Antibody Fv recognition of an archaeal AsnC family protein

The surface covered by this antibody, on an AsnC family protein from Archaea, comprised a helix, the loop and strand that follow it, and the flank of a neighbouring helix.

Target sequence: MVYAYVLITVSIGKIKEVIEAVKKIDGVIEADVITGPYDAIAKIKANDLGELTKTVIQQIHYIEGVIDTTTAIVISV

Starting Fv: VH: QITLKESGPTLVKPTQTLTLTCTVSGFSLGDHIVHWIRQPPGKALEWLGVILHRGITDYNAAFMSRLTITKDNSKNQVVLTMNNMDPVDTATYYCARPGAGQIALAYWGQGTLVTVSS VL: DIQMTQSPSSLSASVGDRVTITCKASQDIKKRLAWYQQKPGKAPKLLIYDADSRATGVPDRFSGSGYGTDFTFTISSLQPEDIATYFCQQYYITPFTFGQGTKLEIK

The predicted pose of the binder on its target:
Amino acid sequence: MVYAYVLITVSIGKIKEVIEAVKKIDGVIEADVITGPYDAIAKIKANDLGELTKTVIQQIHYIEGVIDTTTAIVISV
Amino acid sequence: QITLKESGPTLVKPTQTLTLTCTVSGFSLGDHIVHWIRQPPGKALEWLGVILHRGITDYNAAFMSRLTITKDNSKNQVVLTMNNMDPVDTATYYCARPGAGQIALAYWGQGTLVTVSS
Amino acid sequence: DIQMTQSPSSLSASVGDRVTITCKASQDIKKRLAWYQQKPGKAPKLLIYDADSRATGVPDRFSGSGYGTDFTFTISSLQPEDIATYFCQQYYITPFTFGQGTKLEIK
């Protein structure tokens, strides 16, 4: 099981639609609207990194209103 | 009112390069993504690719070697270029955009029929 | 690539009938499925997205259901203006792929 956080930049006026669409994606554990340089953050999971990128992350990118994403993979220390 | 309109040649000879322009209005290309889809006569729709807000593209691997999608946000134009056209590429070509907060394609252009023949 | 198989290929029904069309994905696509209506010479029109959500302005007689690989599109009471080809599309993994279509006619 691979976990990641995705920081999301959203078009002006689209945050409600985008956050609701992100929450509906299988593999999204939680998503929140946030302050600062990003408009939303999502915690995501998949069985492996390939699945994470091809299914969960790609689906976020293709939501109308999503401008950009930055992904941080969770690692063990 | 959100509109998309495809324009370009209706007849192309084999081996020539097709260039189609999708002109949009009612939204900013800097904030939205645009897909290209085609439909051969009497056949299923085929997804060609997408161009994202920042100009990053994703292409269907079946067409990737001869397909380029570009855009000019200031002109409200998305351009499809397809090299080495063949009669099997005869189709109606559409540009389309998702609905707000969706991946599914809510807004479509009227389409333009491109015939590839001698 | 994910193959989308529709059934039936064509269908003839009377006004007022319940119409059901199915779409099967070659692998699990979760709920990432849309249904479109296309009339001759026209662009596709989005009816249903995420398997079961109606697009804006779409009449209540149109509905969808399903999850995973098996999906159903229903017209609860067929109207004369519903003559069209209907097709599904998956958007779970690129390339996005479409069903071959179901041609619906009125008896």

All structures and outcomes were computed, so statements about binding describe the predicted quality of an interface, untested by experiment. Numbering is sequential along each chain and follows no antibody scheme. Binder residues are marked VH or VL, and unmarked residues belong to the target. Each trial modified the incumbent, the best design up to that point, and was compared with it.

1. VH isoleucine 103 to tryptophan altered a CDR-H3 residue that rested against Gln59, Tyr62 and Ile63. The substitution was predicted to weaken binding and was dropped. Tryptophan kept those neighbours, reached Ala21 and Ile25, and hydrogen-bonded to the Gln59 backbone. The broader contact may have come at the cost of crowding.

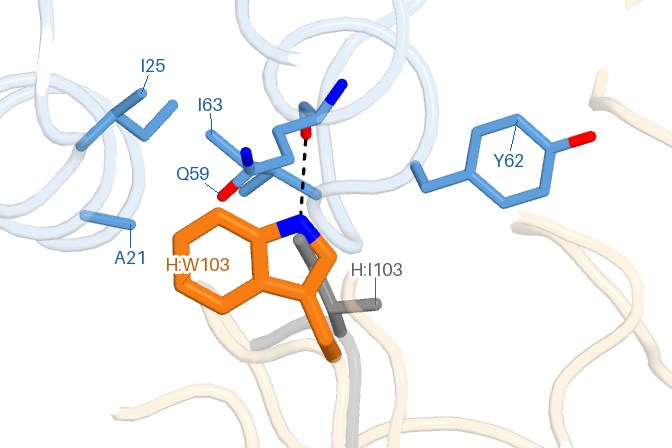
VH isoleucine 103 to tryptophan, with the old side chain gray, the new one orange, and target residues Ala21, Ile25, Gln59, Tyr62 and Ile63 blue. In every panel, a dashed line is a polar contact in that particular model; a bond that most other predictions lack is treated as absent in the text.

2. VH histidine 53 to arginine replaced a CDR-H2 residue that lay against Val66 and Ile67 and hydrogen-bonded to the Val66 backbone. Predicted binding weakened, and histidine stayed. Arginine made the same contacts, and VH His35 now met Tyr62, so the contacts did not explain the loss.

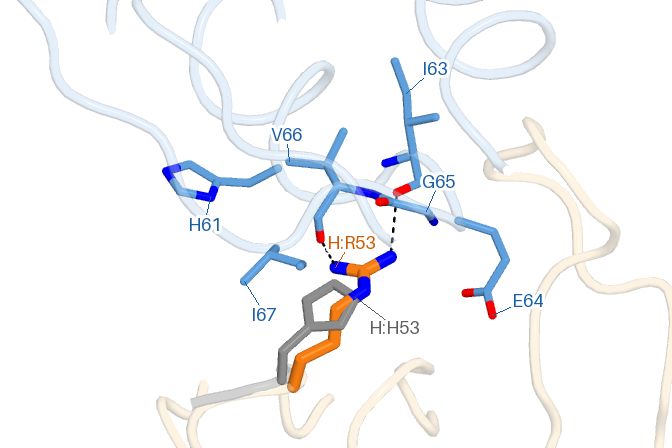
VH histidine 53 to arginine, beside the target's Glu64, Gly65, Val66 and Ile67.

3. VL arginine 32 to threonine changed a CDR-L1 residue hydrogen-bonded to Gln59. Binding was predicted to stay about the same, and the incumbent stood. Threonine only grazed Gln59, but VL Tyr92 exchanged its packing against that residue for a backbone hydrogen bond, which may have compensated.

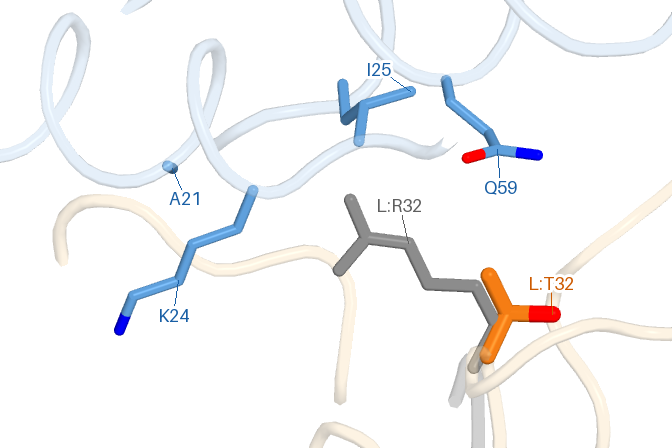
VL arginine 32 to threonine, with the target's Ala21, Lys24, Ile25 and Gln59.

4. VH leucine 52 to phenylalanine enlarged a CDR-H2 side chain that leaned on Tyr62. This was predicted to strengthen binding, and the variant became the incumbent. The ring touched both His61 and Tyr62, while VH His35 gained packing against Tyr62 and VL Thr94 against Gln58. A flat aromatic face probably covered the adjacent target rings better than branched leucine could.

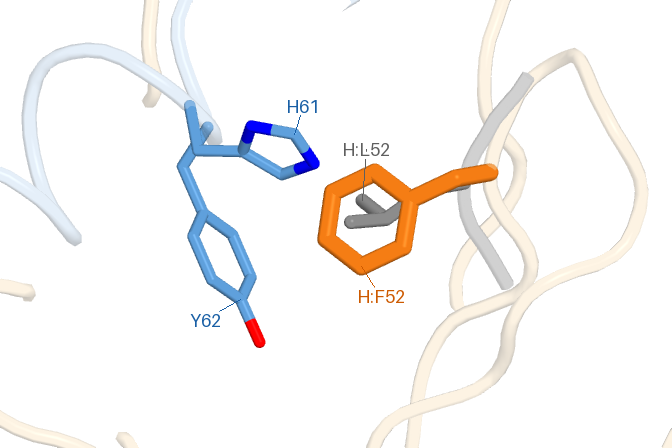
VH leucine 52 to phenylalanine, beside the target's His61 and Tyr62.

5. VL isoleucine 93 to glutamate placed a charge where CDR-L3 met Thr55. The change was predicted to weaken binding and was set aside. Glutamate merely brushed Lys54, Thr55 and Gln58, forming no salt bridge with the lysine. Elsewhere, hydrogen bonds to Asp26 and Gln59 appeared, and VH Arg54 lost its packing against Asp68. Giving up the nonpolar contact with Thr55 was a likely cost.

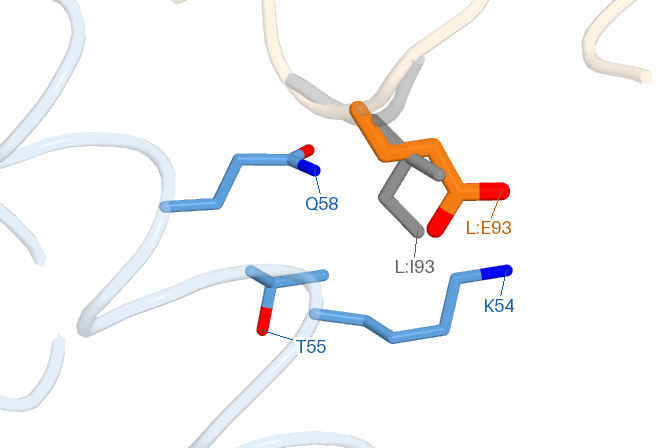
VL isoleucine 93 to glutamate, near the target's Lys54, Thr55 and Gln58.

6. This trial combined VH glycine 30 to alanine, VH phenylalanine 52 to leucine, VH alanine 100 to valine and VL threonine 94 to valine. VH Gly30 had no lasting contact, VH Phe52 covered His61 and Tyr62, and VH Ala100 skimmed Glu17 and Glu64. VL Thr94 lay against Gln58 and Tyr62, hydrogen-bonding to the former. Predicted binding was essentially unchanged, and the set was not adopted. VH Ala30 stayed unengaged, VH Leu52 scarcely reached His61, and VH Val100 settled against Lys14 and Glu17. VL Val94 kept the packing without the hydrogen bond, and VH Asp31 lost its backbone bond to Ser11. Gains and losses may have cancelled.

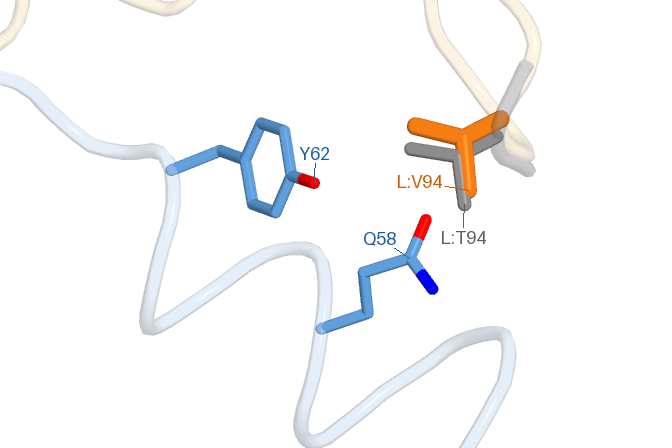
VL threonine 94 to valine, with the target's Gln58 and Tyr62.

7. VH alanine 100 to valine was next made alone, at the CDR-H3 position that skimmed Glu17 and Glu64. It was predicted to strengthen binding and was carried forward with VH Phe52. Valine again lay against Lys14 and Glu17, while hydrogen bonds formed from VH His53 to the Ile67 backbone and from VL Tyr67 to Asp26. Lysine and glutamate have hydrocarbon stems, which plausibly offered valine a nonpolar surface that alanine was too short to use.

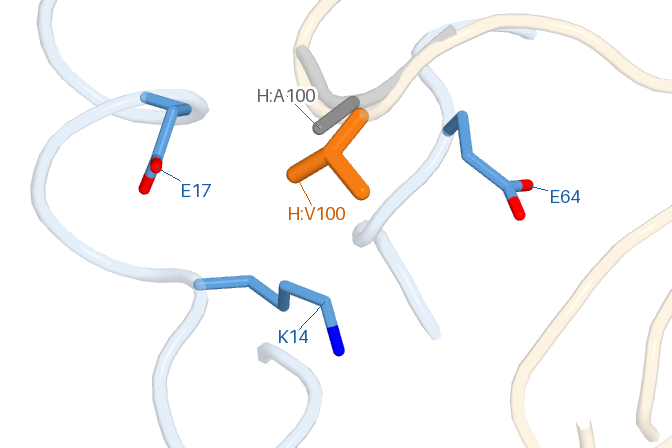
VH alanine 100 to valine, among the target's Lys14, Glu17 and Glu64.

8. VH aspartate 31 to alanine, VH phenylalanine 52 to leucine, VH valine 100 to alanine and VL isoleucine 93 to glycine came together. In that order, the old residues touched Ser11 and Glu64 faintly, His61 and Tyr62, Lys14 and Glu17, and Thr55. The combination was predicted to weaken binding greatly and was discarded. VH Ala31 made a backbone hydrogen bond to Ser11, but VH Leu52 had no stable contact, VH Ala100 only skimmed Glu17 and Glu64, and VL Gly93 hardly met Gln58. Losing packing at several sites probably explained the result, though no single substitution could be blamed.

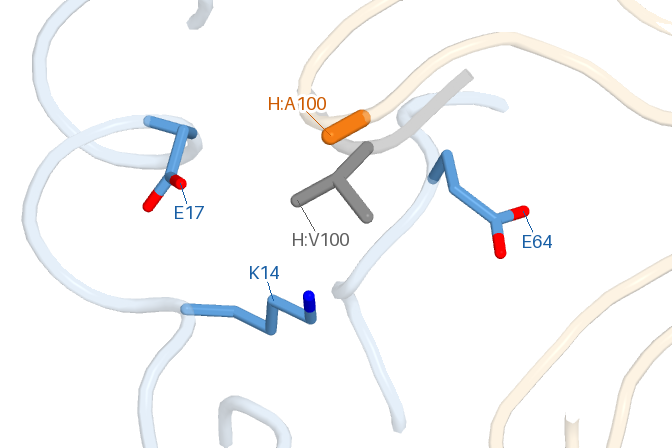
VH valine 100 to alanine, with the target's Lys14, Glu17 and Glu64.

9. VH phenylalanine 52 to tyrosine added a hydroxyl to the ring covering His61 and Tyr62. A large weakening of binding was predicted, so phenylalanine remained. Tyrosine touched the same residues, but VL Thr94 lost its packing and backbone hydrogen bond with Gln58. The hydroxyl may have been costly to bury, or may have shifted the fit along the helix.

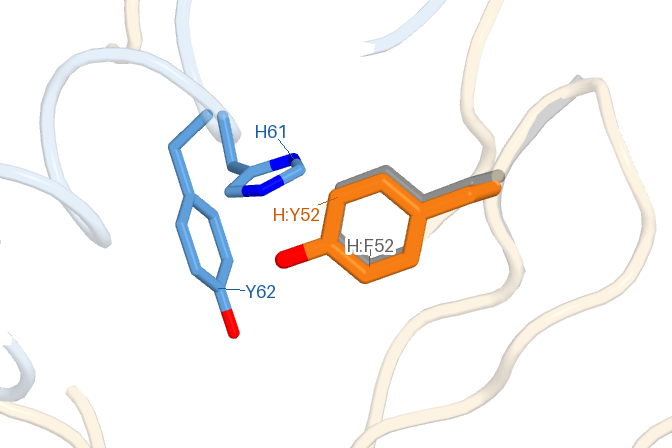
VH phenylalanine 52 to tyrosine, beside the target's His61 and Tyr62.

10. VL phenylalanine 96 to leucine replaced a CDR-L3 ring that bordered Tyr62. Predicted binding held roughly level, and the incumbent was retained. Leucine made no persistent contact. Hydrogen bonds to Ile67 and Asp26 lapsed, while VL Tyr92 traded packing for a backbone bond to Gln59. The other residues around Tyr62 apparently sufficed.

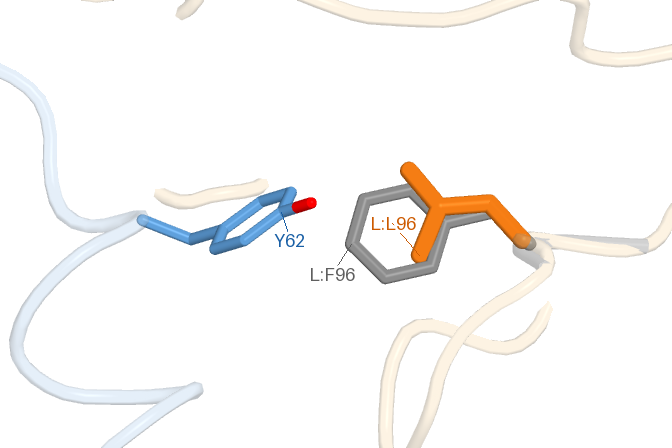
VL phenylalanine 96 to leucine, near the target's Tyr62.

11. VL threonine 94 to serine removed a methyl group from a CDR-L3 residue that hydrogen-bonded to Gln58 and fitted against both Gln58 and Tyr62. Binding was predicted to weaken, and threonine was kept. Serine preserved the hydrogen bonds but lost the packing, which suggested that the methyl contributed in its own right. Valine had retained that packing in trial 6.

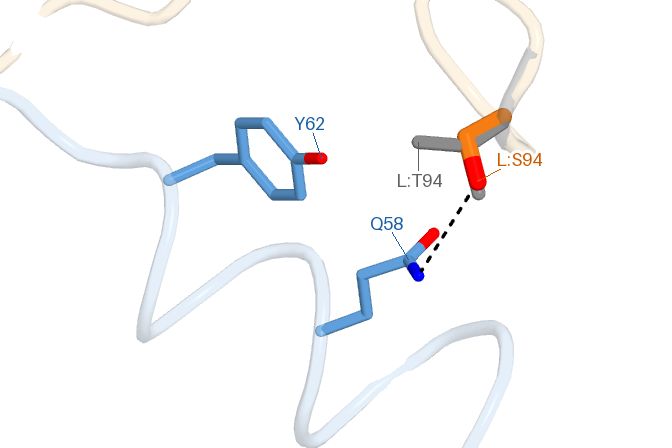
VL threonine 94 to serine, with the target's Gln58 and Tyr62.

12. VH glycine 101 to lysine added a side chain where CDR-H3 formed a backbone-to-backbone hydrogen bond with Glu64. It was predicted to weaken binding severely and was rejected. The complex could not be modelled with confidence, leaving the new contacts unknown. Possibly the site lacked room, or the loop needed a conformation accessible to glycine.

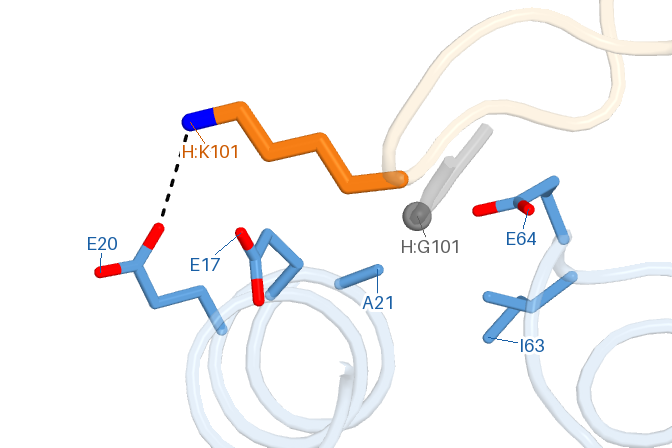
VH glycine 101 to lysine, with the target's Glu17, Glu20, Ala21, Ile63 and Glu64.

13. VH glycine 101 to aspartate put a shorter, oppositely charged side chain on the same backbone partner of Glu64. Predicted binding weakened sharply, and glycine stayed. Aspartate kept a backbone bond to Glu64 and pressed against Glu17, but VH Ile33 lost its backbone bond to Glu64 and VH Val100 its packing against Lys14. Repulsion from Glu17 may have contributed, but the losses with both charges pointed more to limited space or backbone geometry.

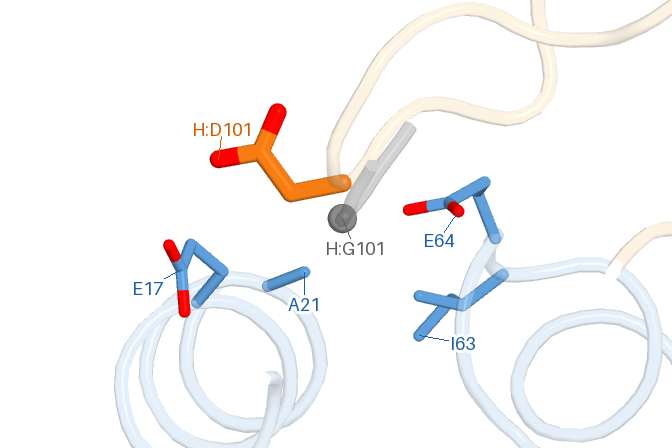
VH glycine 101 to aspartate, with the target's Glu17, Ala21, Ile63 and Glu64.

14. VH arginine 97 to lysine exchanged the CDR-H3 residue that formed a salt bridge with Glu64. No appreciable change in binding was predicted, and arginine remained. Lysine made the same bridge, and VL Arg32 gained packing against Gln59. Either positive group seemed to serve.

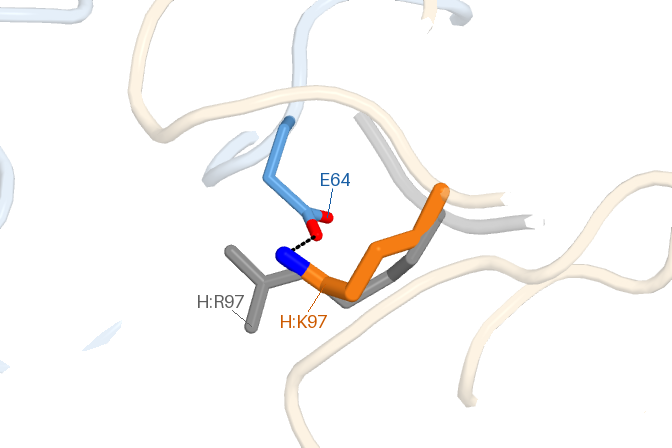
VH arginine 97 to lysine, beside the target's Glu64.

15. VL lysine 31 to aspartate reversed the charge of a CDR-L1 residue with no lasting target contact. The reversal was predicted to strengthen binding and joined the incumbent. Aspartate itself only grazed Lys24, but VL Asp50 now lay against that lysine and formed a salt bridge with it. VL Arg32 switched from hydrogen bonding to packing at Gln59, and VH His53 lost its bond to the Ile67 backbone. A more negative VL surface probably accommodated Lys24 better, an effect expressed through a neighbour.

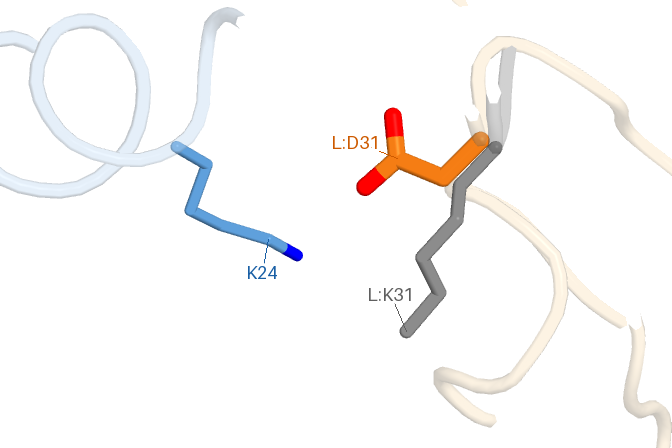
VL lysine 31 to aspartate, near the target's Lys24.

16. VH isoleucine 33 to asparagine, VH histidine 53 to arginine, VH isoleucine 56 to glutamate and VH glutamine 102 to leucine were made together. The backbones of VH Ile33 and VH Gln102 hydrogen-bonded to Glu64, VH His53 bonded to the Val66 backbone and touched Ile67, and VH Ile56 had no regular partner. The set was predicted to strengthen binding and was adopted. Both backbone bonds to Glu64 survived, and VH Asn33 added a side-chain bond to it, although the VH Arg97 salt bridge disappeared. VH Arg53 hydrogen-bonded to Ser11 and shared Ile67 with VH Arg54, while VH Glu56 stayed unengaged. The asparagine amide was a plausible contributor, but no substitution could be credited individually, and VH Arg53 alone had weakened predicted binding in trial 2.

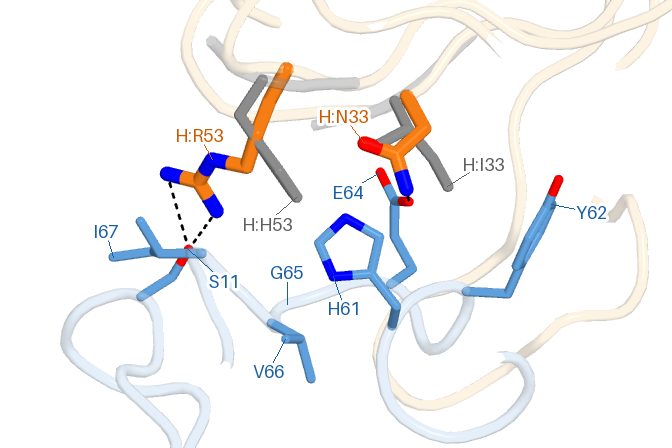
VH histidine 53 to arginine and VH isoleucine 33 to asparagine, with target residues including Ser11, Tyr62, Glu64, Val66 and Ile67.

The design from trial 16 was the best overall, with a confidently modelled interface and far stronger predicted binding than the start. It carried Asn33, Phe52, Arg53, Glu56, Val100 and Leu102 in VH, and Asp31 in VL.

Final Fv: VH: QITLKESGPTLVKPTQTLTLTCTVSGFSLGDHNVHWIRQPPGKALEWLGVIFRRGETDYNAAFMSRLTITKDNSKNQVVLTMNNMDPVDTATYYCARPGVGLIALAYWGQGTLVTVSS VL: DIQMTQSPSSLSASVGDRVTITCKASQDIKDRLAWYQQKPGKAPKLLIYDADSRATGVPDRFSGSGYGTDFTFTISSLQPEDIATYFCQQYYITPFTFGQGTKLEIK

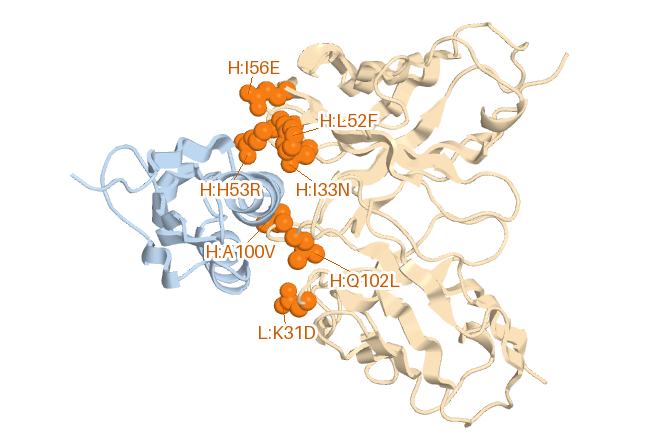
The final complex, with the target pale blue, the binder pale orange, and side chains that differ from the start as orange spheres.

The predictions favored a binder organised around the target's Tyr62 and Glu64. Tyr62 was best enclosed by phenylalanine at VH 52, isoleucine at VH 103 and a methyl-bearing threonine at VL 94, with a hydrogen bond from VH Asp58. Glu64 was held by the backbone at VH 33, 101 and 102 and by the polar side chains of VH His32 and VH Asn33, with glycine preferred at VH 101. At the rim, the predictions favored branched nonpolar residues at VH 100 and VL 93, against Lys14 and Glu17 and against Thr55 respectively, and an acidic VL patch facing Lys24. They tolerated the replacements tried at VL 32, VL 96 and VH 97. They disfavored a charged side chain at VH 101, a ring hydroxyl at VH 52, tryptophan at VH 103, glutamate at VL 93 and serine at VL 94.